Client: The target is an ATP-cone domain-containing protein from Clostridium.

Target sequence, possibly a single domain: MKVIKRDGRIEEFVIDKVRTSLARTSDEAKNPLTDGDLKVIEERIMRDLMALKKDKIESRQIRDVILEKLNYCGFSGIARKYESRK

Starting minibinder sequence: SLSERAKLKIKELVFKGENPDGKIDEEMLKEIEEISAEEALEIFYNRLKALYGDDFEGAAKSLKERLKRFGLSEEDIKEMLKFFEKKFKEQQ

Co-folded model of the target and the binder:
């Protein structure tokens, strides 16, 4: 799976970057995700991305999937903090 | 049965996670007054179920860790885990 950046560049999708960003964001929101939480949430995010059935996904769509999953699982504070980052 | 302190803490836990600064604000204080501890437990159960699905052991470990961080007694944690186990079995 590849990511289409806002400027049109195409990069490999790296799930570890998402996990690292979520862990850092959860600490900043003073609601740290446990190691179990991070493992499961990244698996669910990957599943949702694969369900789009695209070999190239816009970075904006990946962000939307992440925000949707965070809110769905009750991490709305983390989602707001994540959304405030660019 | 849960202590009155534990009931308040569970409500706070539900709404603390909605604030990006990890604080309880005036809007949340109003919401805390409006729900019961049982409603708060169900909200938290549904959030863990949404994340962990059928993995009760993973959900229970996450819950225990969060409740310890929030300062609940071992006894209150045990009672909350009983609630979660019951809800989990009812939905299989």
């Amino acid at each position: 799976m590849k990511v289409i950046k806002r400027d049109g560049r195409i990069e490999e999708f790296v799930i570890d970057k998402v996990r690292t960003s979520l862990a850092r964001t959860s600490d900043e929101a003073k609601n740290p995700l446990t190691d179990g939480d991070l493992k499961v949430i990244e698996e669910r995010i990957m599943r949702d991305l694969m369900a789009l059935k695209k070999d190239k996904i816009e970075s904006r769509q990946i962000r939307d999937v992440i925000l949707e999953k965070l809110n769905y699982c009750g991490f709305s504070g983390i989602a707001r903090k994540y959304e405030s980052r660019k | 049965s849960l202590s009155e302190r534990a009931k308040l803490k569970i409500k706070e836990l539900v709404f603390k996670g909605e604030n990006p600064d990890g604080k309880i604000d005036e809007e949340m204080l109003k919401e805390i007054e409006e729900i019961s501890a049982e409603e708060a437990l169900e909200i938290f159960y549904n959030r863990l179920k949404a994340l962990y699905g059928d993995d009760f052991e993973g959900a229970a470990k996450s819950l225990k860790e969060r409740l310890k961080r929030f300062g609940l007694s071992e006894e209150d944690i045990k009672e909350m885990l009983k609630f979660f186990e019951k809800k989990f079995k009812e939905q299989q």

Consultant: However plausible they sound, all the structures and binding effects here are computed, not measured.

Client: The first trial changes the binder's Arg66 to Phe. In helix 4, the arginine forms a salt bridge with the target's Asp37, hydrogen bonds to Asn31 and lies against Phe75. What is the verdict: tighter, looser or the same binding?

Consultant: Much looser, by prediction, and no reliable bound structure emerges. A ring might suit the target's Phe75, but it cannot replace the charge pairing with Asp37, which is probably the costly loss. The starting design remains the incumbent, the best so far.

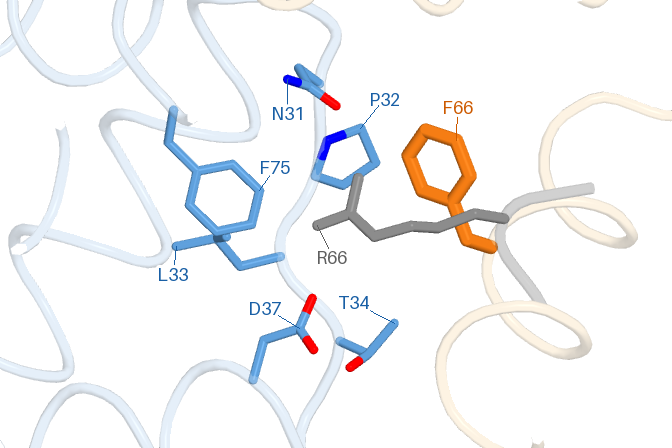
Arg66 to Phe, with the old side chain in gray, the new one in orange and target residues, including Asn31, Asp37 and Phe75, in blue. Only one of the repeated predictions is pictured each time, with dashes for its possible hydrogen bonds; the discussion ignores those that don't recur across predictions.

Client: The binder's Leu51, in helix 3, nestles among the target's Asp37, Val40, Ile41, Cys73 and Phe75, while its backbone hydrogen bonds to Arg44. Would Leu51 to Phe bind any differently from the incumbent?

Consultant: Yes, it is predicted to bind far more weakly. The placement is too uncertain to read contacts from, but I suspect this largely hydrophobic pocket cannot accommodate a broad, rigid ring.

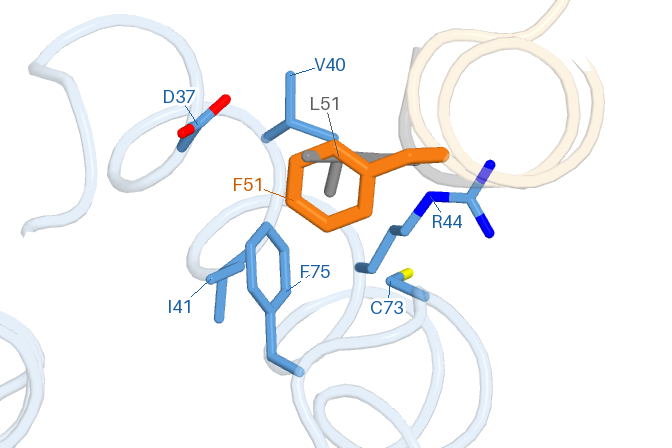
Leu51 to Phe, shown with the target's Val40, Ile41, Cys73 and Phe75.

Client: Does Leu51 to Met, in that same pocket, make the binder stick better?

Consultant: No, it makes predicted binding worse, though less drastically than Phe. Again there is no trustworthy docked structure. Methionine is greasy and flexible, but it may lack the branched shape that fits here.

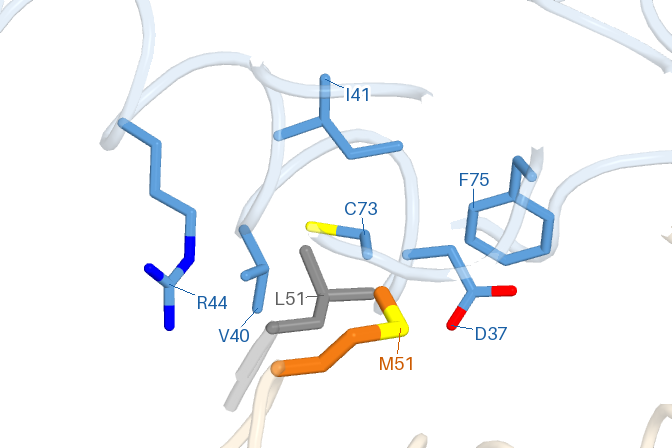
Leu51 to Met, with the target's Asp37, Val40, Ile41 and Phe75 nearby.

Client: The binder's Glu65, in helix 4, rests against the target's Thr34. Does Glu65 to Gln make the binder less effective?

Consultant: No, it is expected to be about equally effective. Gln keeps the Thr34 contact, and the binder's Arg69 gains one with the target's Pro32. The negative charge seems dispensable, but with no clear gain the incumbent stays.

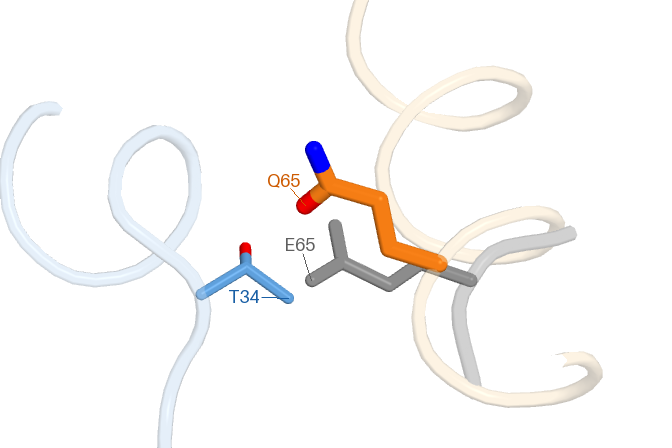
Glu65 to Gln, beside the target's Thr34.

Client: Asn19, in the binder's loop after helix 1, only grazes the target's Ala29 and Gly77. Is Asn19 to Ser tighter, looser or the same?

Consultant: Tighter in the prediction, so Ser19 joins the incumbent. It brushes the same residues just as lightly. Elsewhere, the binder's Pro20, Asp21 and Arg47 lose their respective contacts with the target's Gly77, Lys81 and Cys73. The contacts do not explain the gain; perhaps a small, neutral side chain suits the loop's shape.

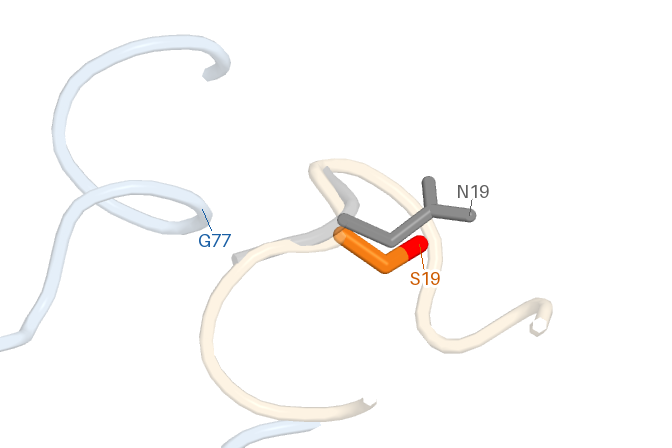
Asn19 to Ser, near the target's Gly77.

Client: With Ser19 in place, Leu51 still fills its pocket on the target. Would Leu51 to Met change binding on this background?

Consultant: Yes, modelled binding is again weaker. This time the contacts can be read: Met reaches the target's Asp37, Val40, Cys73 and Phe75, but loses Ile41 and the backbone hydrogen bond to Arg44. That supports the idea that shape matters as well as greasiness.

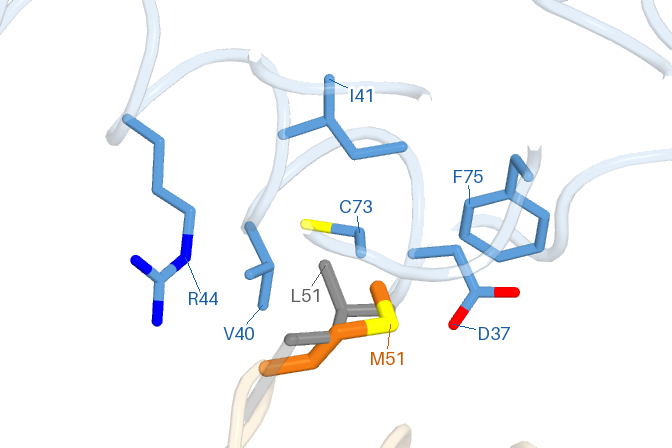
Leu51 to Met in the Ser19 design, with the target's Val40, Ile41, Arg44 and Phe75.

Client: In the incumbent, the binder's Arg66 pairs with the target's Asp37 and leans on Phe75. Does Arg66 to Leu improve its hold?

Consultant: No, predicted binding becomes far worse, with no dependable arrangement of the complex. Like Phe, Leu offers hydrophobic surface without charge. Arginine probably suits this spot because its stem can meet the target's Phe75 while its tip satisfies Asp37.

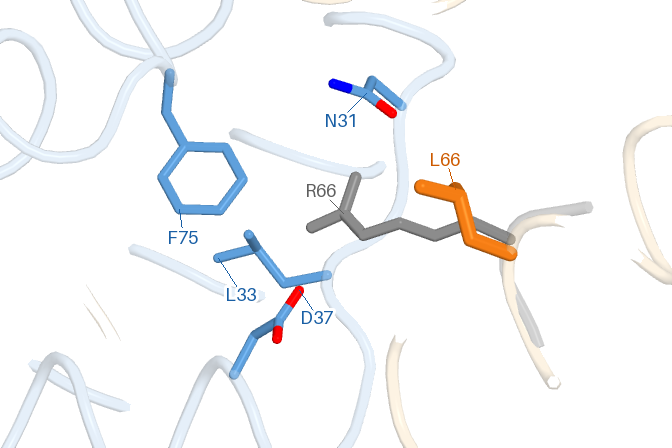
Arg66 to Leu, shown with the target's Asn31, Leu33, Asp37 and Phe75.

Client: Back at the binder's Leu51, with its pocket contacts and backbone bond to the target's Arg44, does Leu51 to Pro make binding less effective?

Consultant: Yes, far less effective, as computed. Pro retains only the target's Val40 and Cys73, and a new hydrogen bond from the binder's Ser62 to the target's Thr34 does not compensate. Proline likely underfills the pocket and, having no backbone NH, may also distort helix 3.

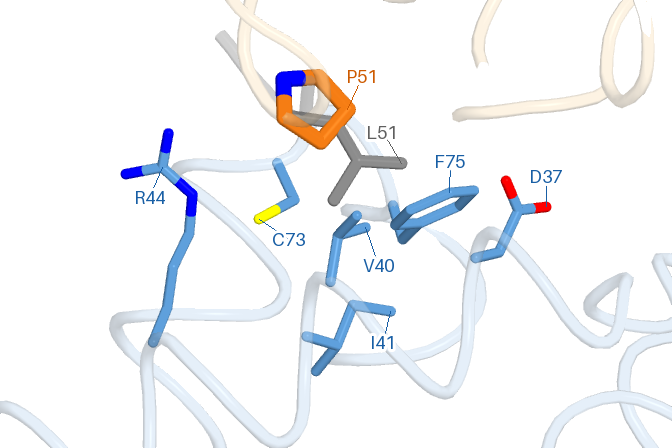
Leu51 to Pro, amid the target's Val40, Ile41, Arg44, Cys73 and Phe75.

Client: The binder's Ser62, in helix 4, hydrogen bonds to the target's Asp37. What is your verdict on Ser62 to Tyr?

Consultant: Much looser, according to a prediction that cannot place the binder with any certainty. Tyrosine also has a hydroxyl, but carries it much farther from the backbone. It probably overshoots the target's Asp37 and crowds its surroundings.

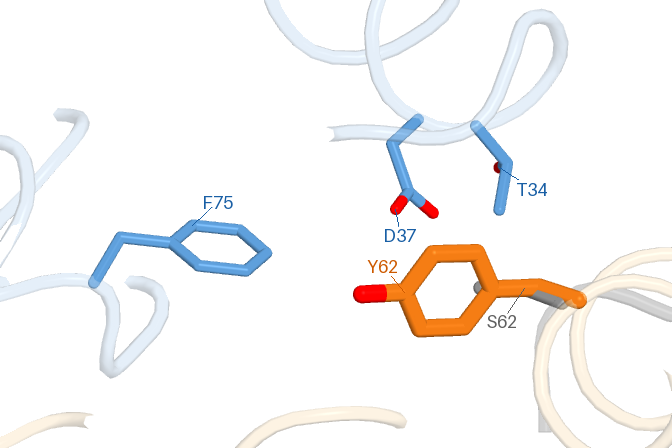
Ser62 to Tyr, laid onto the earlier design's pose, with the target's Thr34, Asp37 and Phe75.

Client: Gly22, in the binder's loop, makes a backbone-to-backbone hydrogen bond with the target's Ala29. Would Gly22 to Ile bind any differently?

Consultant: Yes, much more weakly by prediction, and no convincing complex results. Glycine permits close approach and backbone angles that other residues resist. Bulky, branched isoleucine may prevent either.

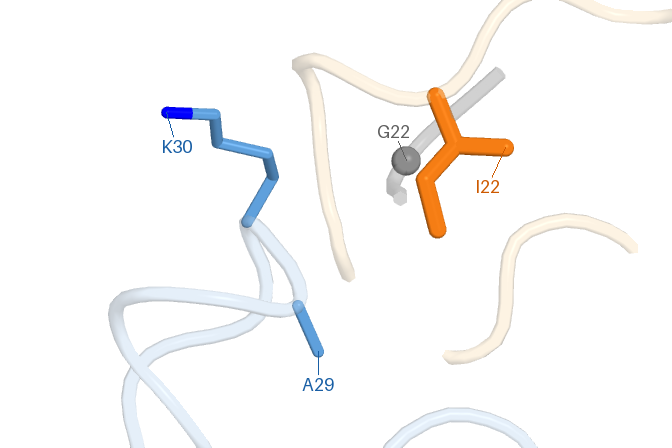
Gly22 to Ile, overlaid on the earlier design's pose, beside the target's Ala29 and Lys30.

Client: The binder's Arg47, in helix 3, sits against the target's Gly74. Does Arg47 to Leu help it stick?

Consultant: No, computed binding gets worse. Leu still touches the target's Gly74, so the contacts offer no explanation. Arginine's reach or charge may contribute in some less direct way.

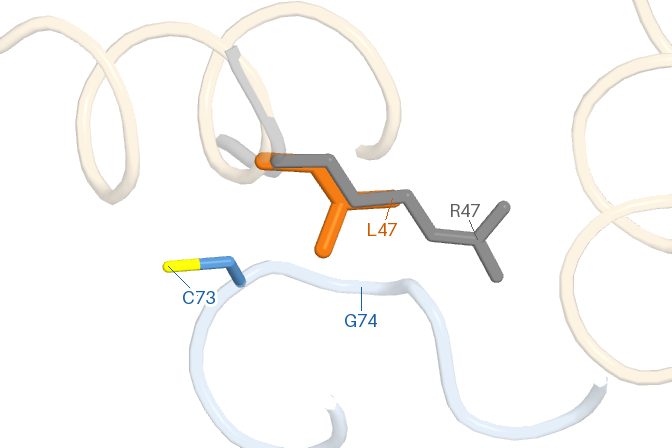
Arg47 to Leu, next to the target's Cys73 and Gly74.

Client: The binder's Arg69, in helix 4, lies against the target's Pro32 and hydrogen bonds to its backbone. Does Arg69 to Lys render the binder less effective?

Consultant: Yes, it is predicted to be less effective. Lys loses the hydrogen bond and only skims the target's Pro32. Since the charge is preserved, arginine's longer reach and flat hydrogen-bonding tip are probably what count.

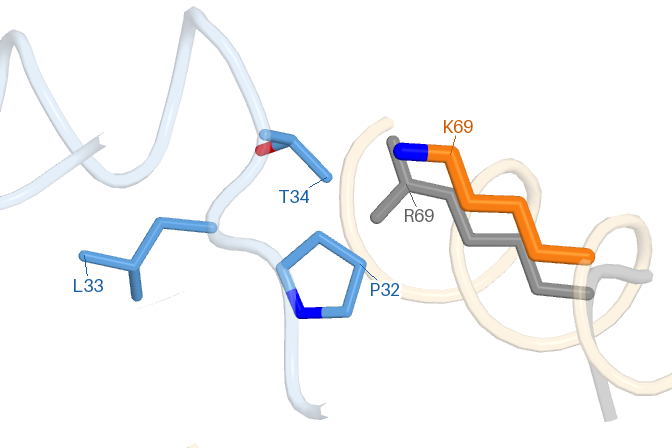
Arg69 to Lys, with the target's Pro32, Leu33 and Thr34.

Client: The binder's Leu63, also in helix 4, has no consistent contact with the target. Tighter, looser or the same for Leu63 to Ala?

Consultant: Much tighter, by prediction, and Ala63 is carried forward alongside Ser19. Alanine makes no lasting target contact either, so the effect is presumably indirect. A smaller, helix-friendly residue might let the binder's helices settle differently, better presenting its neighbors Ser62 and Arg66, but that is conjecture.

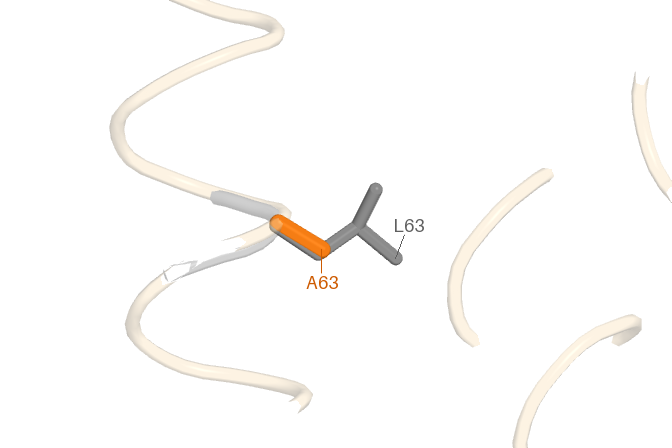
Leu63 to Ala, with no target residue close enough to be drawn.

Client: Gly17, in the binder's helix 1, shares a backbone-to-backbone hydrogen bond with the target's Gly77. Would Gly17 to Ala bind differently from the new incumbent?

Consultant: Yes, it is expected to bind more strongly, and Ala17 enters the incumbent. The hydrogen bond persists, with no new contact to explain the gain. Replacing flexible glycine with a residue that favors helices may steady the backbone making that bond.

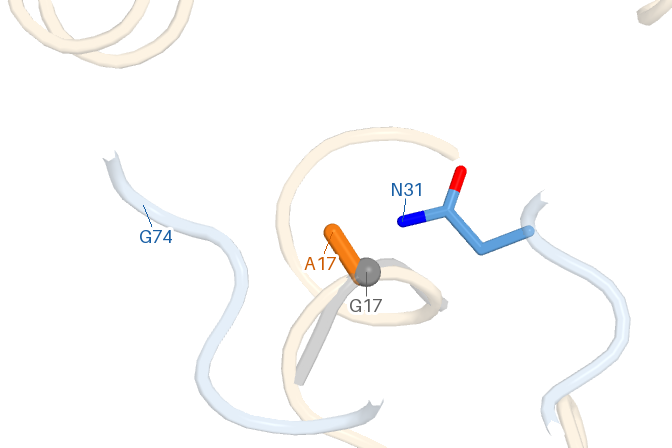
Gly17 to Ala, shown with the target's Asn31 and Gly74.

Client: The binder's Ser19 still makes only glancing contact with the target's Ala29 and Gly77. Does Ser19 to Asp improve binding?

Consultant: No, it makes predicted binding far worse, even though Asp forms a salt bridge with the target's Arg80. The binder's Asp21 also regains its bridge to the target's Lys81, and the binder's Pro20 trades the target's Arg80 for Ala29 and Gly77. However, the binder's Lys16 and Gly22 lose their hydrogen bonds to the target's backbone at Lys30 and Ala29, respectively. The loop apparently shifts, giving up more than the charge pairs return.

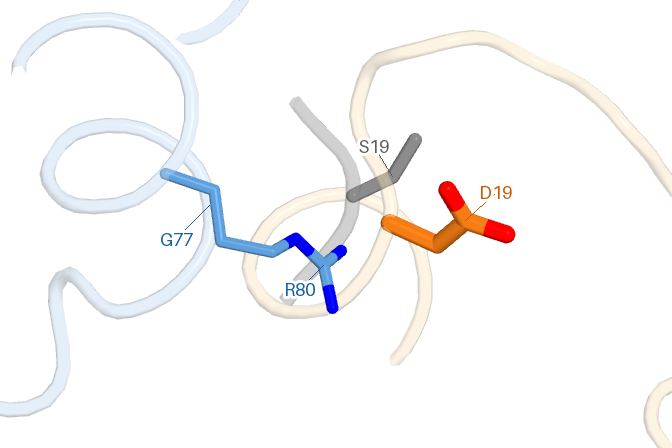
Ser19 to Asp, near the target's Gly77 and Arg80.

Client: The binder's Leu51 still touches the target's Asp37, Val40, Ile41, Cys73 and Phe75, and bonds to Arg44. Does Leu51 to Val make it less effective?

Consultant: Yes, less effective in the prediction. Val keeps the others but loses the target's Asp37 and Ile41. The binder's Ala50 gains a contact with the target's Cys73 and a backbone hydrogen bond to Arg44, without making up the difference. Valine is branched but probably too short to fill the pocket.

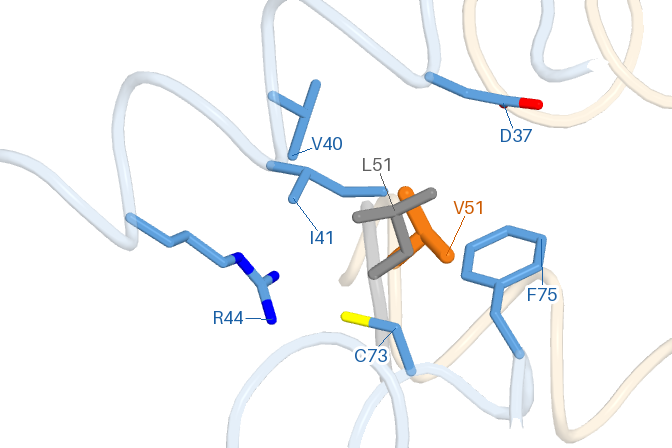
Leu51 to Val, with the target's Asp37, Val40, Ile41, Cys73 and Phe75.

Client: The binder's Ala17 holds the backbone bond to the target's Gly77. What is the verdict on Ala17 to Met?

Consultant: About the same predicted binding, so Ala17 stays. Met keeps the bond and reaches the target's Phe75, while the binder's Arg66 picks up the target's Thr34. Both Ala and Met favor helices, which fits the idea that a steady backbone matters more here than added contact.

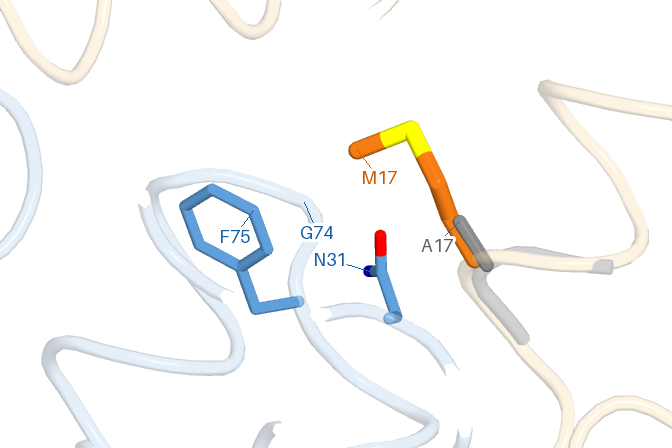
Ala17 to Met, beside the target's Asn31, Gly74 and Phe75.

Client: Which design is best overall?

Consultant: The one combining Asn19 to Ser, Leu63 to Ala and Gly17 to Ala. It is predicted to bind far better than the starting design, with a confidently modelled interface.

Final sequence: SLSERAKLKIKELVFKAESPDGKIDEEMLKEIEEISAEEALEIFYNRLKALYGDDFEGAAKSAKERLKRFGLSEEDIKEMLKFFEKKFKEQQ

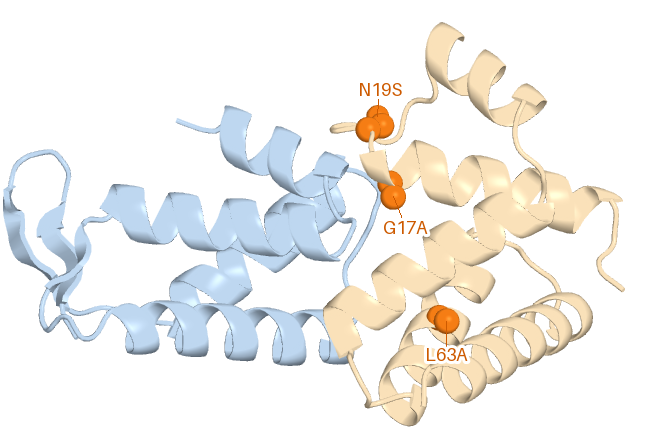
The whole final complex, with the target in pale blue, the binder in pale orange and the side chains that differ from the start as orange spheres.

Client: What does this target want from a binder?

Consultant: The predictions favor leucine at binder position 51, filling the target's pocket around Val40, Ile41, Cys73 and Phe75. They also favor polar partners for the target's Asp37: the binder's Arg66, a small Ser62, and Tyr52, which hydrogen bonds there but is untested by mutation. Arginine is preferred at binder positions 47 and 69, while 65 accepts Glu or Gln.

The binder's 16 to 22 stretch contributes hydrogen bonds involving backbone atoms, reaching the target's Ala29, Lys30, Gly77 and Arg80. There the predictions favor a helix-forming residue at 17, serine at 19 and glycine at 22. They also favor alanine over leucine at binder position 63, though it makes no steady target contact.

They disfavor reshaping the binder's Leu51, replacing Arg66 with a hydrophobic residue, adding bulk at 22 or 62, and placing Asp at 19, where a new salt bridge comes with the loss of hydrogen bonds to the target's backbone.